# Shaping a minibinder against a TlpA family reductase

The target is a TlpA family protein disulfide reductase from Colwelliaceae, a relative of thioredoxin.

Target sequence: MKLQSICLAASLFLLTISNAFAEQKASSNTPSNIVPDWQLTMQNGEPINWKMFEGKPVILHFWATWCPYCKRLQPKLVELVEKHPEVVLVGISFNEDEDAKPQDVLAERGYTFKTAVNGEEAVRKFGVSGTPTTFFIKRNGEAIFKYTSSDIKDPRLLKATQVIAEK

Starting sequence of the 73-residue minibinder: VAELSPEELAEAFRELNFRLARALFQPGRSEEDVQEVVREARERFRAYPEAAREFDEILRKFREEAEEFRRRQ

The site combines the target's hydrophobic N-terminal segment, a patch formed by Trp66, Pro68 and Tyr69, and the loops around Phe94 and Ser129. All structures and binding outcomes here are computational predictions, not measurements.

At the start, helix 1 of the binder sets Phe18 against target Phe94, Val123, Ser129 and Gly130, while Ala21, Arg22 and Phe25 gather around target Trp66. The following loop reaches target Asp97, and helix 3 meets target Pro68 and Tyr69.

Each variant is built from, and compared with, the best design so far, called the parent. Residues belong to the binder unless identified as the target's.

## Helix 3 and the edges of the site

A51G+E65F is predicted to be damaging. In the parent, Glu65 lies against target Tyr69 and forms a backbone hydrogen bond with it, while Ala51 has no lasting contact. The variant cannot be placed reliably on the target. Losing the polar glutamate or loosening the helix with glycine could be responsible.

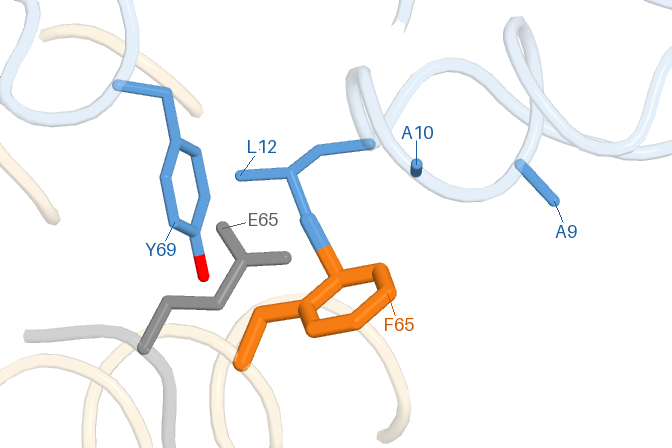
E65F near target Ala9, Ala10, Leu12 and Tyr69, with the old side chain gray, the new one orange and target residues blue. Dashes in these pictures mark polar contacts in a single prediction; some don't hold up in repeat predictions, and the text doesn't count them.

A10R+Q26K+E54A is predicted to be advantageous and becomes the parent. The binder shifts, and position 10 moves from target Phe13 to target Ile17, while Ala54 and the binder's own Phe13 settle against target Phe13. Lys26 replaces a hydrogen bond to target Asp97 with a salt bridge, although Arg29 loses its bridge there. Pro6 also gains target Phe21, and Phe25 gains target Ile6. Better coverage of hydrophobic surface may help, but no single change can be credited.

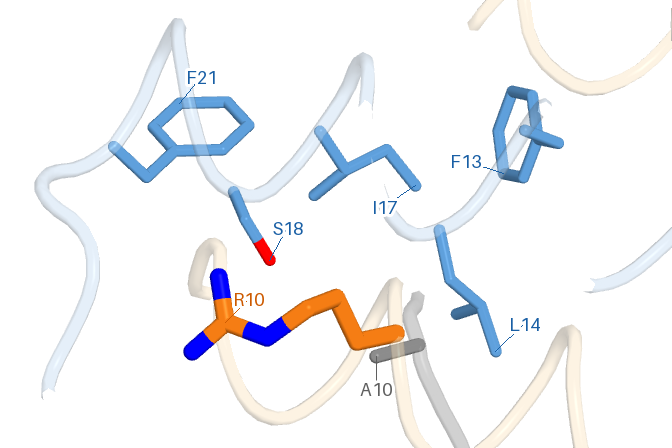
A10R beside target Phe13, Leu14, Ile17 and Phe21.

E50D+A54D is predicted to be tolerated, with no clear gain, so the parent stays. Position 50 loses its faint contact with target Phe13, and Asp54 leaves that ring to graze target Ser18. The binder moves, shedding contacts made by Pro6, Arg10 and Phe13. The contacts do not explain why these losses cost so little.

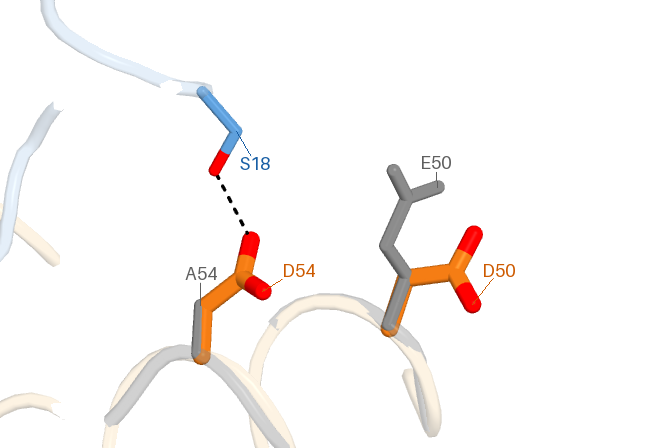
A54D and E50D near target Ser18, with the parent superimposed on the new pose.

For P27A+E65F, the predicted effect is strongly negative. The parent's Pro27 brushes target Trp66, and its Glu65 now rests on target Leu3. The variant has no dependable binding geometry. Both variants containing E65F share this problem, which casts suspicion on the phenylalanine, although removing proline may also loosen the loop.

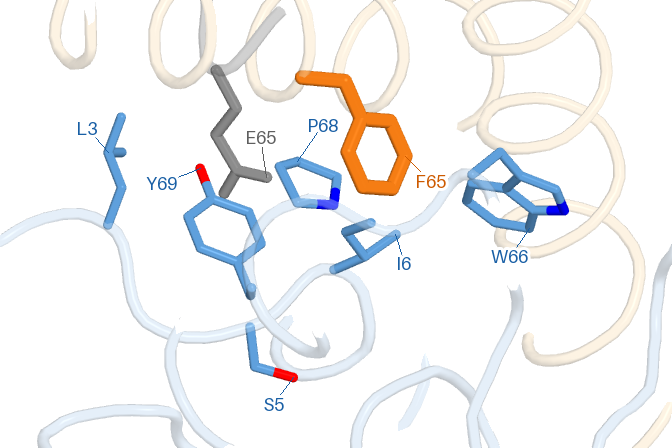
E65F overlaid on the parent's pose, near target Leu3, Ile6, Trp66 and Tyr69.

R10A+K26Q is predicted to destabilize the complex. Ala10 still reaches target Ile17, but Gln26 offers target Asp97 a hydrogen bond in place of a salt bridge. Arg29 regains its bridge and Glu65 returns to target Tyr69, without making up the difference. Since Ala54 is retained, this partial reversal suggests that Arg10, Lys26 or both contribute to the parent's advantage.

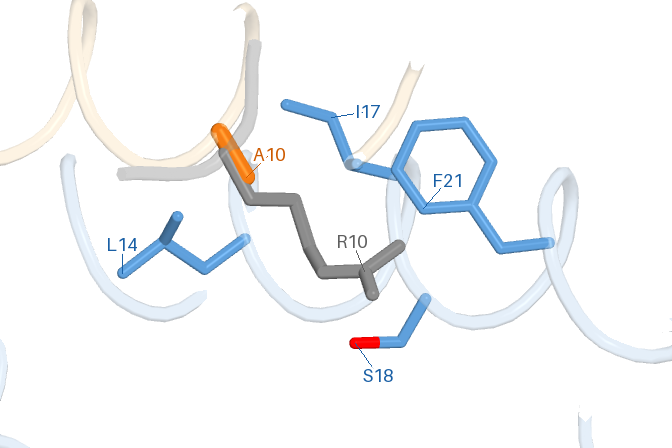
R10A beside target Leu14, Ile17, Ser18 and Phe21.

## Along the target's N-terminal segment

R14M is predicted to stabilize the complex and is carried forward. Arginine only skims target Leu14 and Val128, whereas methionine fits against target Leu14 and Ser129. The gain belongs to this change alone, probably because a flexible, uncharged side chain suits these largely nonpolar surroundings.

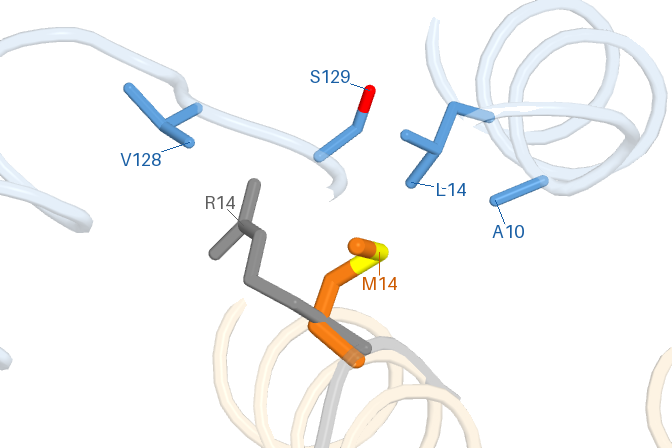
R14M among target Ala10, Leu14, Val128 and Ser129.

The predicted effect of N17S+I58L+E65Q is neutral, and the parent is kept. Ser17 gives up marginal contacts, Leu58 sits more fully on target Ala10, and Phe62 gains target Cys7. Gln65 stays on target Leu3 and hydrogen bonds to the backbone of target Ser5. In this combination, at least, position 65 does not appear to need a negative charge.

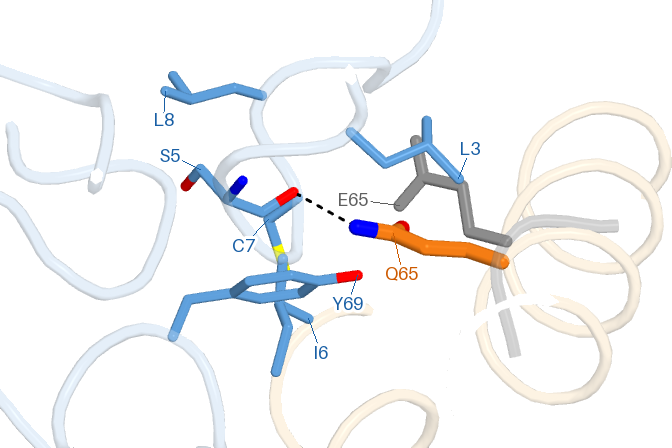
E65Q near target Leu3, Ser5, Cys7 and Tyr69.

F13L+F18T+A51F is predicted to be severely damaging, and no reliable pose emerges. The changes remove one ring from target Phe13 and another from target Phe94, Val123 and Ser129, while adding bulk where Ala51 lightly meets target Phe13. Both lost packing and crowding are plausible causes.

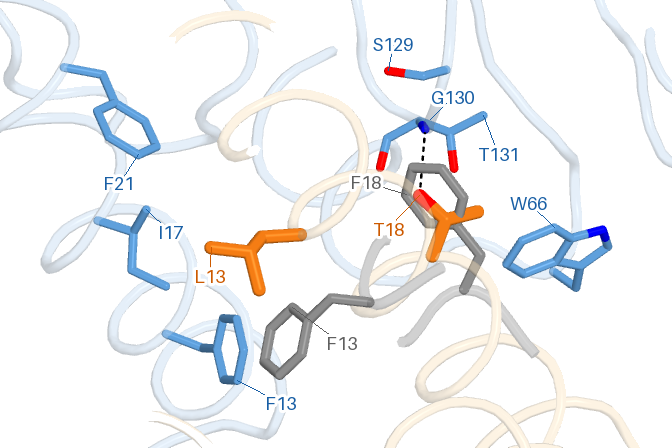
F18T and F13L with target Phe13, Ile17, Trp66 and Ser129.

F13Y+F62W has a positive predicted effect and gives the new parent. Tyr13 keeps target Phe13 and adds target Leu14. Where Phe62 scarcely reaches target Ile6, the larger Trp62 lies against target Ile6 and Leu8. The pose adjusts so that Met14, Asn17 and Ile58 also meet target Leu8. Enclosing this leucine between helices 1 and 3 may explain the pair's benefit.

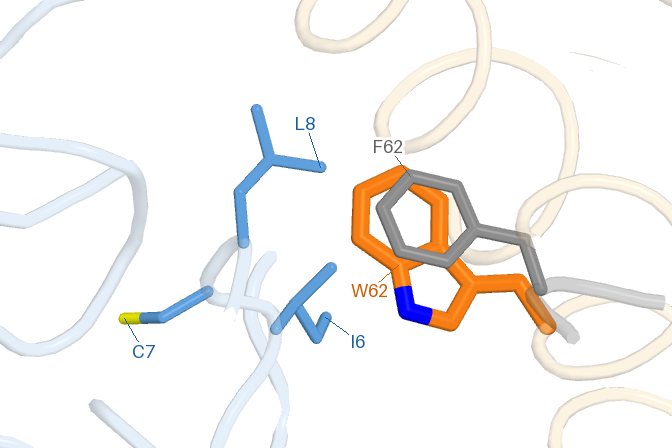
F62W beside target Ile6, Cys7 and Leu8.

## Helix 1 and the adjoining loop

S30D is predicted to be damaging. Neither serine nor aspartate holds a contact with the target from this loop position. Binder Arg72 comes close to target Arg72, a potentially repulsive pairing, but the local contacts offer no explanation.

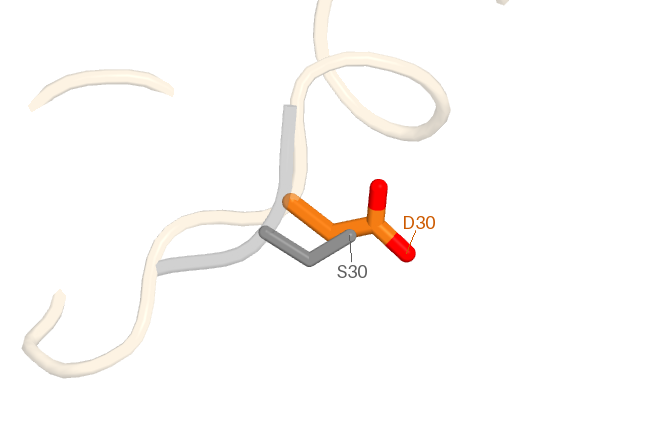
S30D, with no target residue near enough to be drawn.

Y13A+A21S is predicted to destabilize the complex greatly. Ala13 touches target Phe13 and Ile17 but loses target Leu14, and Ser21 trades packing against target Trp66 for a hydrogen bond to target Asn95. As the binder shifts, Met14 leaves target Leu8 and Ser129 for target Leu14, and Arg10 leaves target Ile17. New contacts from Leu9 and Asn17 apparently cannot replace the parent's nonpolar fit.

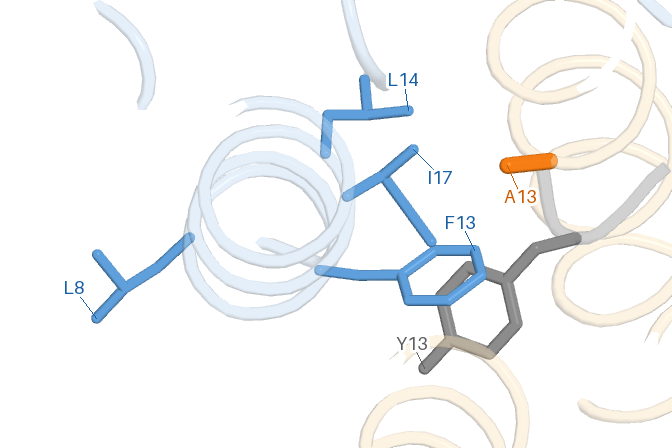
Y13A among target Leu8, Phe13, Leu14 and Ile17.

With F18L, the predicted effect is strongly negative. Leucine preserves the contact with target Phe94 and the backbone hydrogen bond to target Asn95, but no longer reaches target Val123 or Ser129. Ile58 also parts from target Leu8. Hydrophobicity alone therefore seems insufficient at position 18.

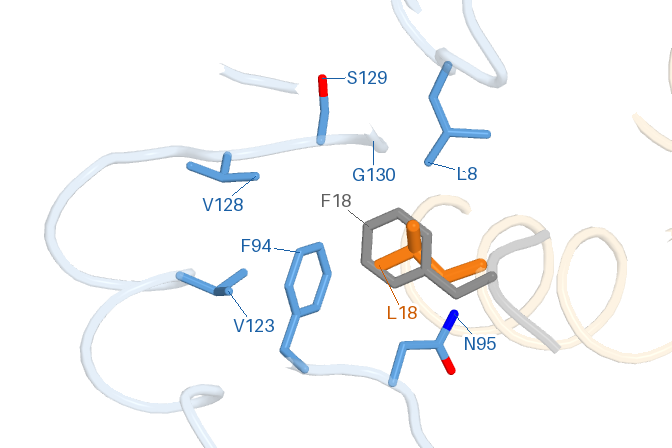
F18L with target Phe94, Asn95, Val123 and Ser129.

F18M is predicted to be highly damaging as well. Methionine retains target Phe94, Ser129 and the backbone hydrogen bond, yet misses target Val123, and both Met14 and Ile58 lose target Leu8. Together, these single changes suggest that the broad, rigid phenyl ring spans this pocket and helps position the rest of the binder.

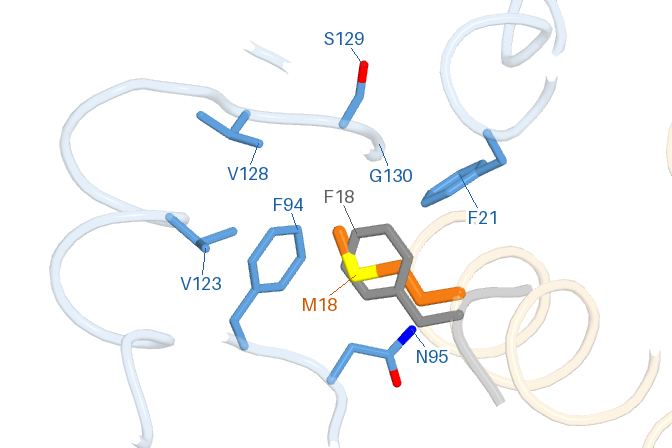
F18M among target Phe94, Asn95, Val123 and Ser129.

Y13R+N17K is predicted to destabilize the complex severely. Arg13 keeps none of tyrosine's packing against target Phe13 and Leu14, and Lys17 leaves target Leu8 for a glancing contact with target Ser129. In the shifted pose, Arg10, Met14 and Phe25 also lose contacts along the target's N-terminal segment. Charged groups are costly to bury, which probably makes them poor partners for this surface.

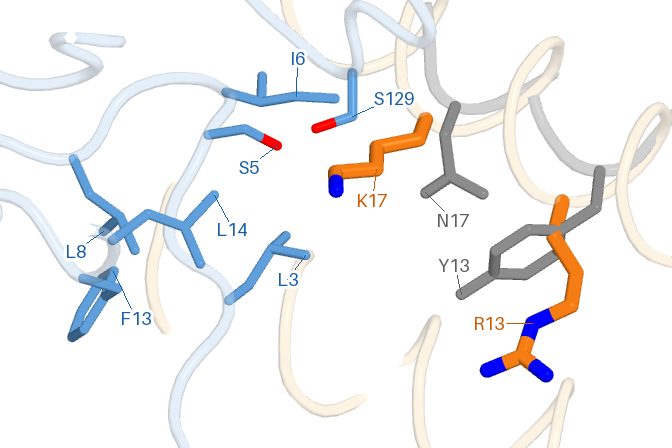
N17K and Y13R near target Leu8, Phe13, Leu14 and Ser129.

## Around target Pro68 and across both contact helices

A52R+E65R+F69V has a negative predicted effect. Position 52 remains out of contact, Arg65 moves from target Leu3 to target Met1 and Ile6, and Val69 touches target Pro68 and Tyr69. The binder shifts, taking Met14, Asn17 and Ile58 off target Leu8 and bringing the Arg72 residues of the two chains together. Either consequence could account for the loss.

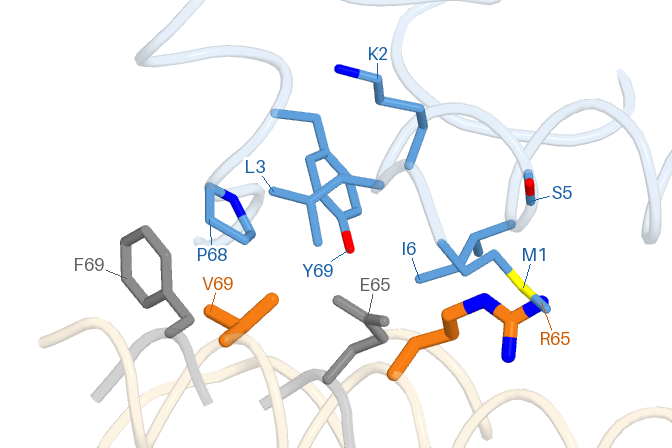
E65R and F69V with target Met1, Leu3, Ile6, Pro68 and Tyr69.

N17S+F69V is predicted to be advantageous, and both changes enter the parent. The smaller side chains keep their partners, Ser17 on target Leu8 and Val69 on target Pro68. Meanwhile Tyr13 gains target Leu8 and Glu65 gains target Tyr69, so trimming bulk may let neighbors settle closer. Each change appears earlier in a combination that brings no gain, a reminder that a group's outcome need not apply to each member.

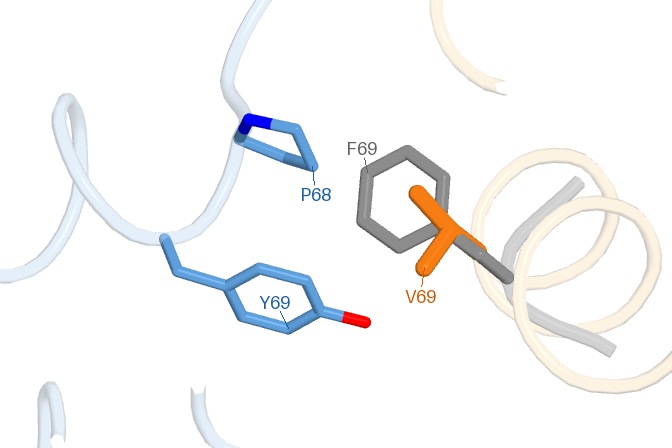
F69V beside target Pro68 and Tyr69.

For F18Y+A21P+E65L, the predicted effect is sharply negative, and the binder's placement is uncertain. Tyrosine adds a hydroxyl to the ring that faces target Phe94 and Val123. Proline may distort helix 1 where Ala21 meets target Trp66, and leucine lacks the polar group of Glu65, which hydrogen bonds to target Tyr69. Their effects cannot be separated.

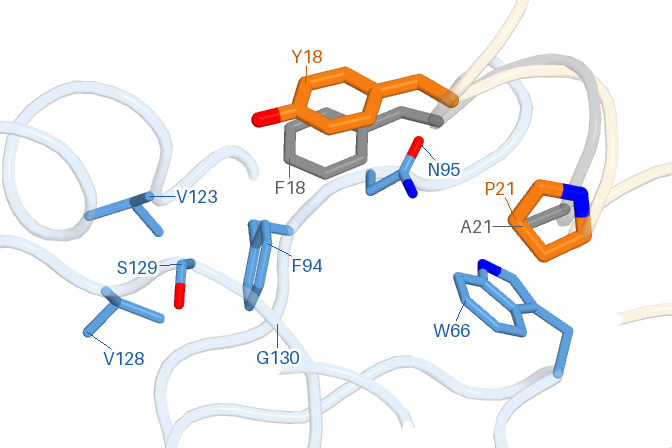
F18Y and A21P near target Trp66, Phe94, Asn95 and Val123.

R10A+Y13V+V69L is predicted to be very damaging. Ala10 loses target Ile17, and Val13 only brushes target Leu8 and Ile17, where tyrosine covers target Leu8, Phe13 and Leu14. Leu69 stays on target Pro68, but Ile58 leaves target Leu8 and Glu68 loses a salt bridge to target Lys2. Reduced packing along helix 1 is a likely contributor.

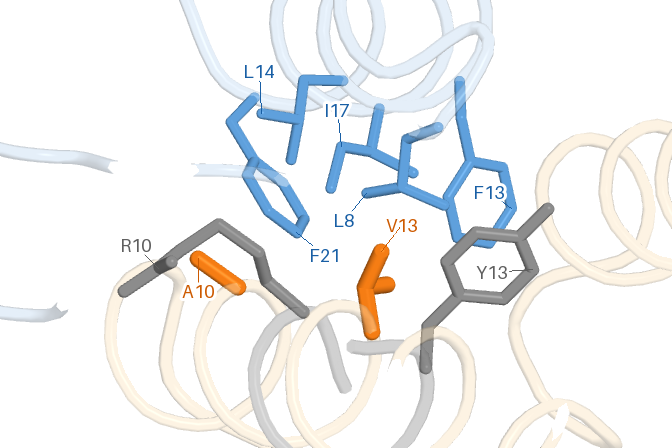
Y13V and R10A with target Leu8, Phe13, Leu14 and Ile17.

## The interface as a whole

The best design carries A10R+F13Y+R14M+N17S+Q26K+E54A+F62W+F69V. Together these changes are predicted to be strongly advantageous over the start, and the interface is modelled with confidence.

Final sequence: VAELSPEELREAYMELSFRLARALFKPGRSEEDVQEVVREARERFRAYPEAARAFDEILRKWREEAEEVRRRQ

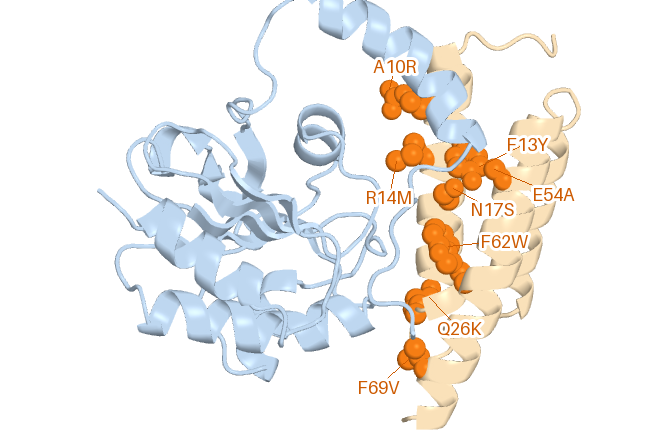
The final complex, with the target pale blue, the binder pale orange and side chains that differ from the start shown as orange spheres.

The predictions most clearly favor phenylalanine at position 18, against target Phe94, Val123 and Ser129, and methionine over arginine at position 14. Both preferences rest on single changes. Combined changes point to aromatic residues at 13 and 62, which join Met14, Ser17 and Ile58 around target Leu8.

Around this core, the favored design keeps a small Ala21 and an aromatic Phe25 on target Trp66, positive Arg22 and Lys26 beside target Asp97, and the long Arg10 side chain on target Ile17. Helix 3 offers a compact valine at 69 to target Pro68 and a polar glutamate at 65, where glutamine also appears tolerated.

The predictions argue against aliphatic replacements for Phe18 and against aspartate at 30. With less certainty, because these changes come in groups, they also disfavor removing the ring at 13, positive charges at 13 and 17, serine or proline at 21, and hydrophobic residues or arginine at 65.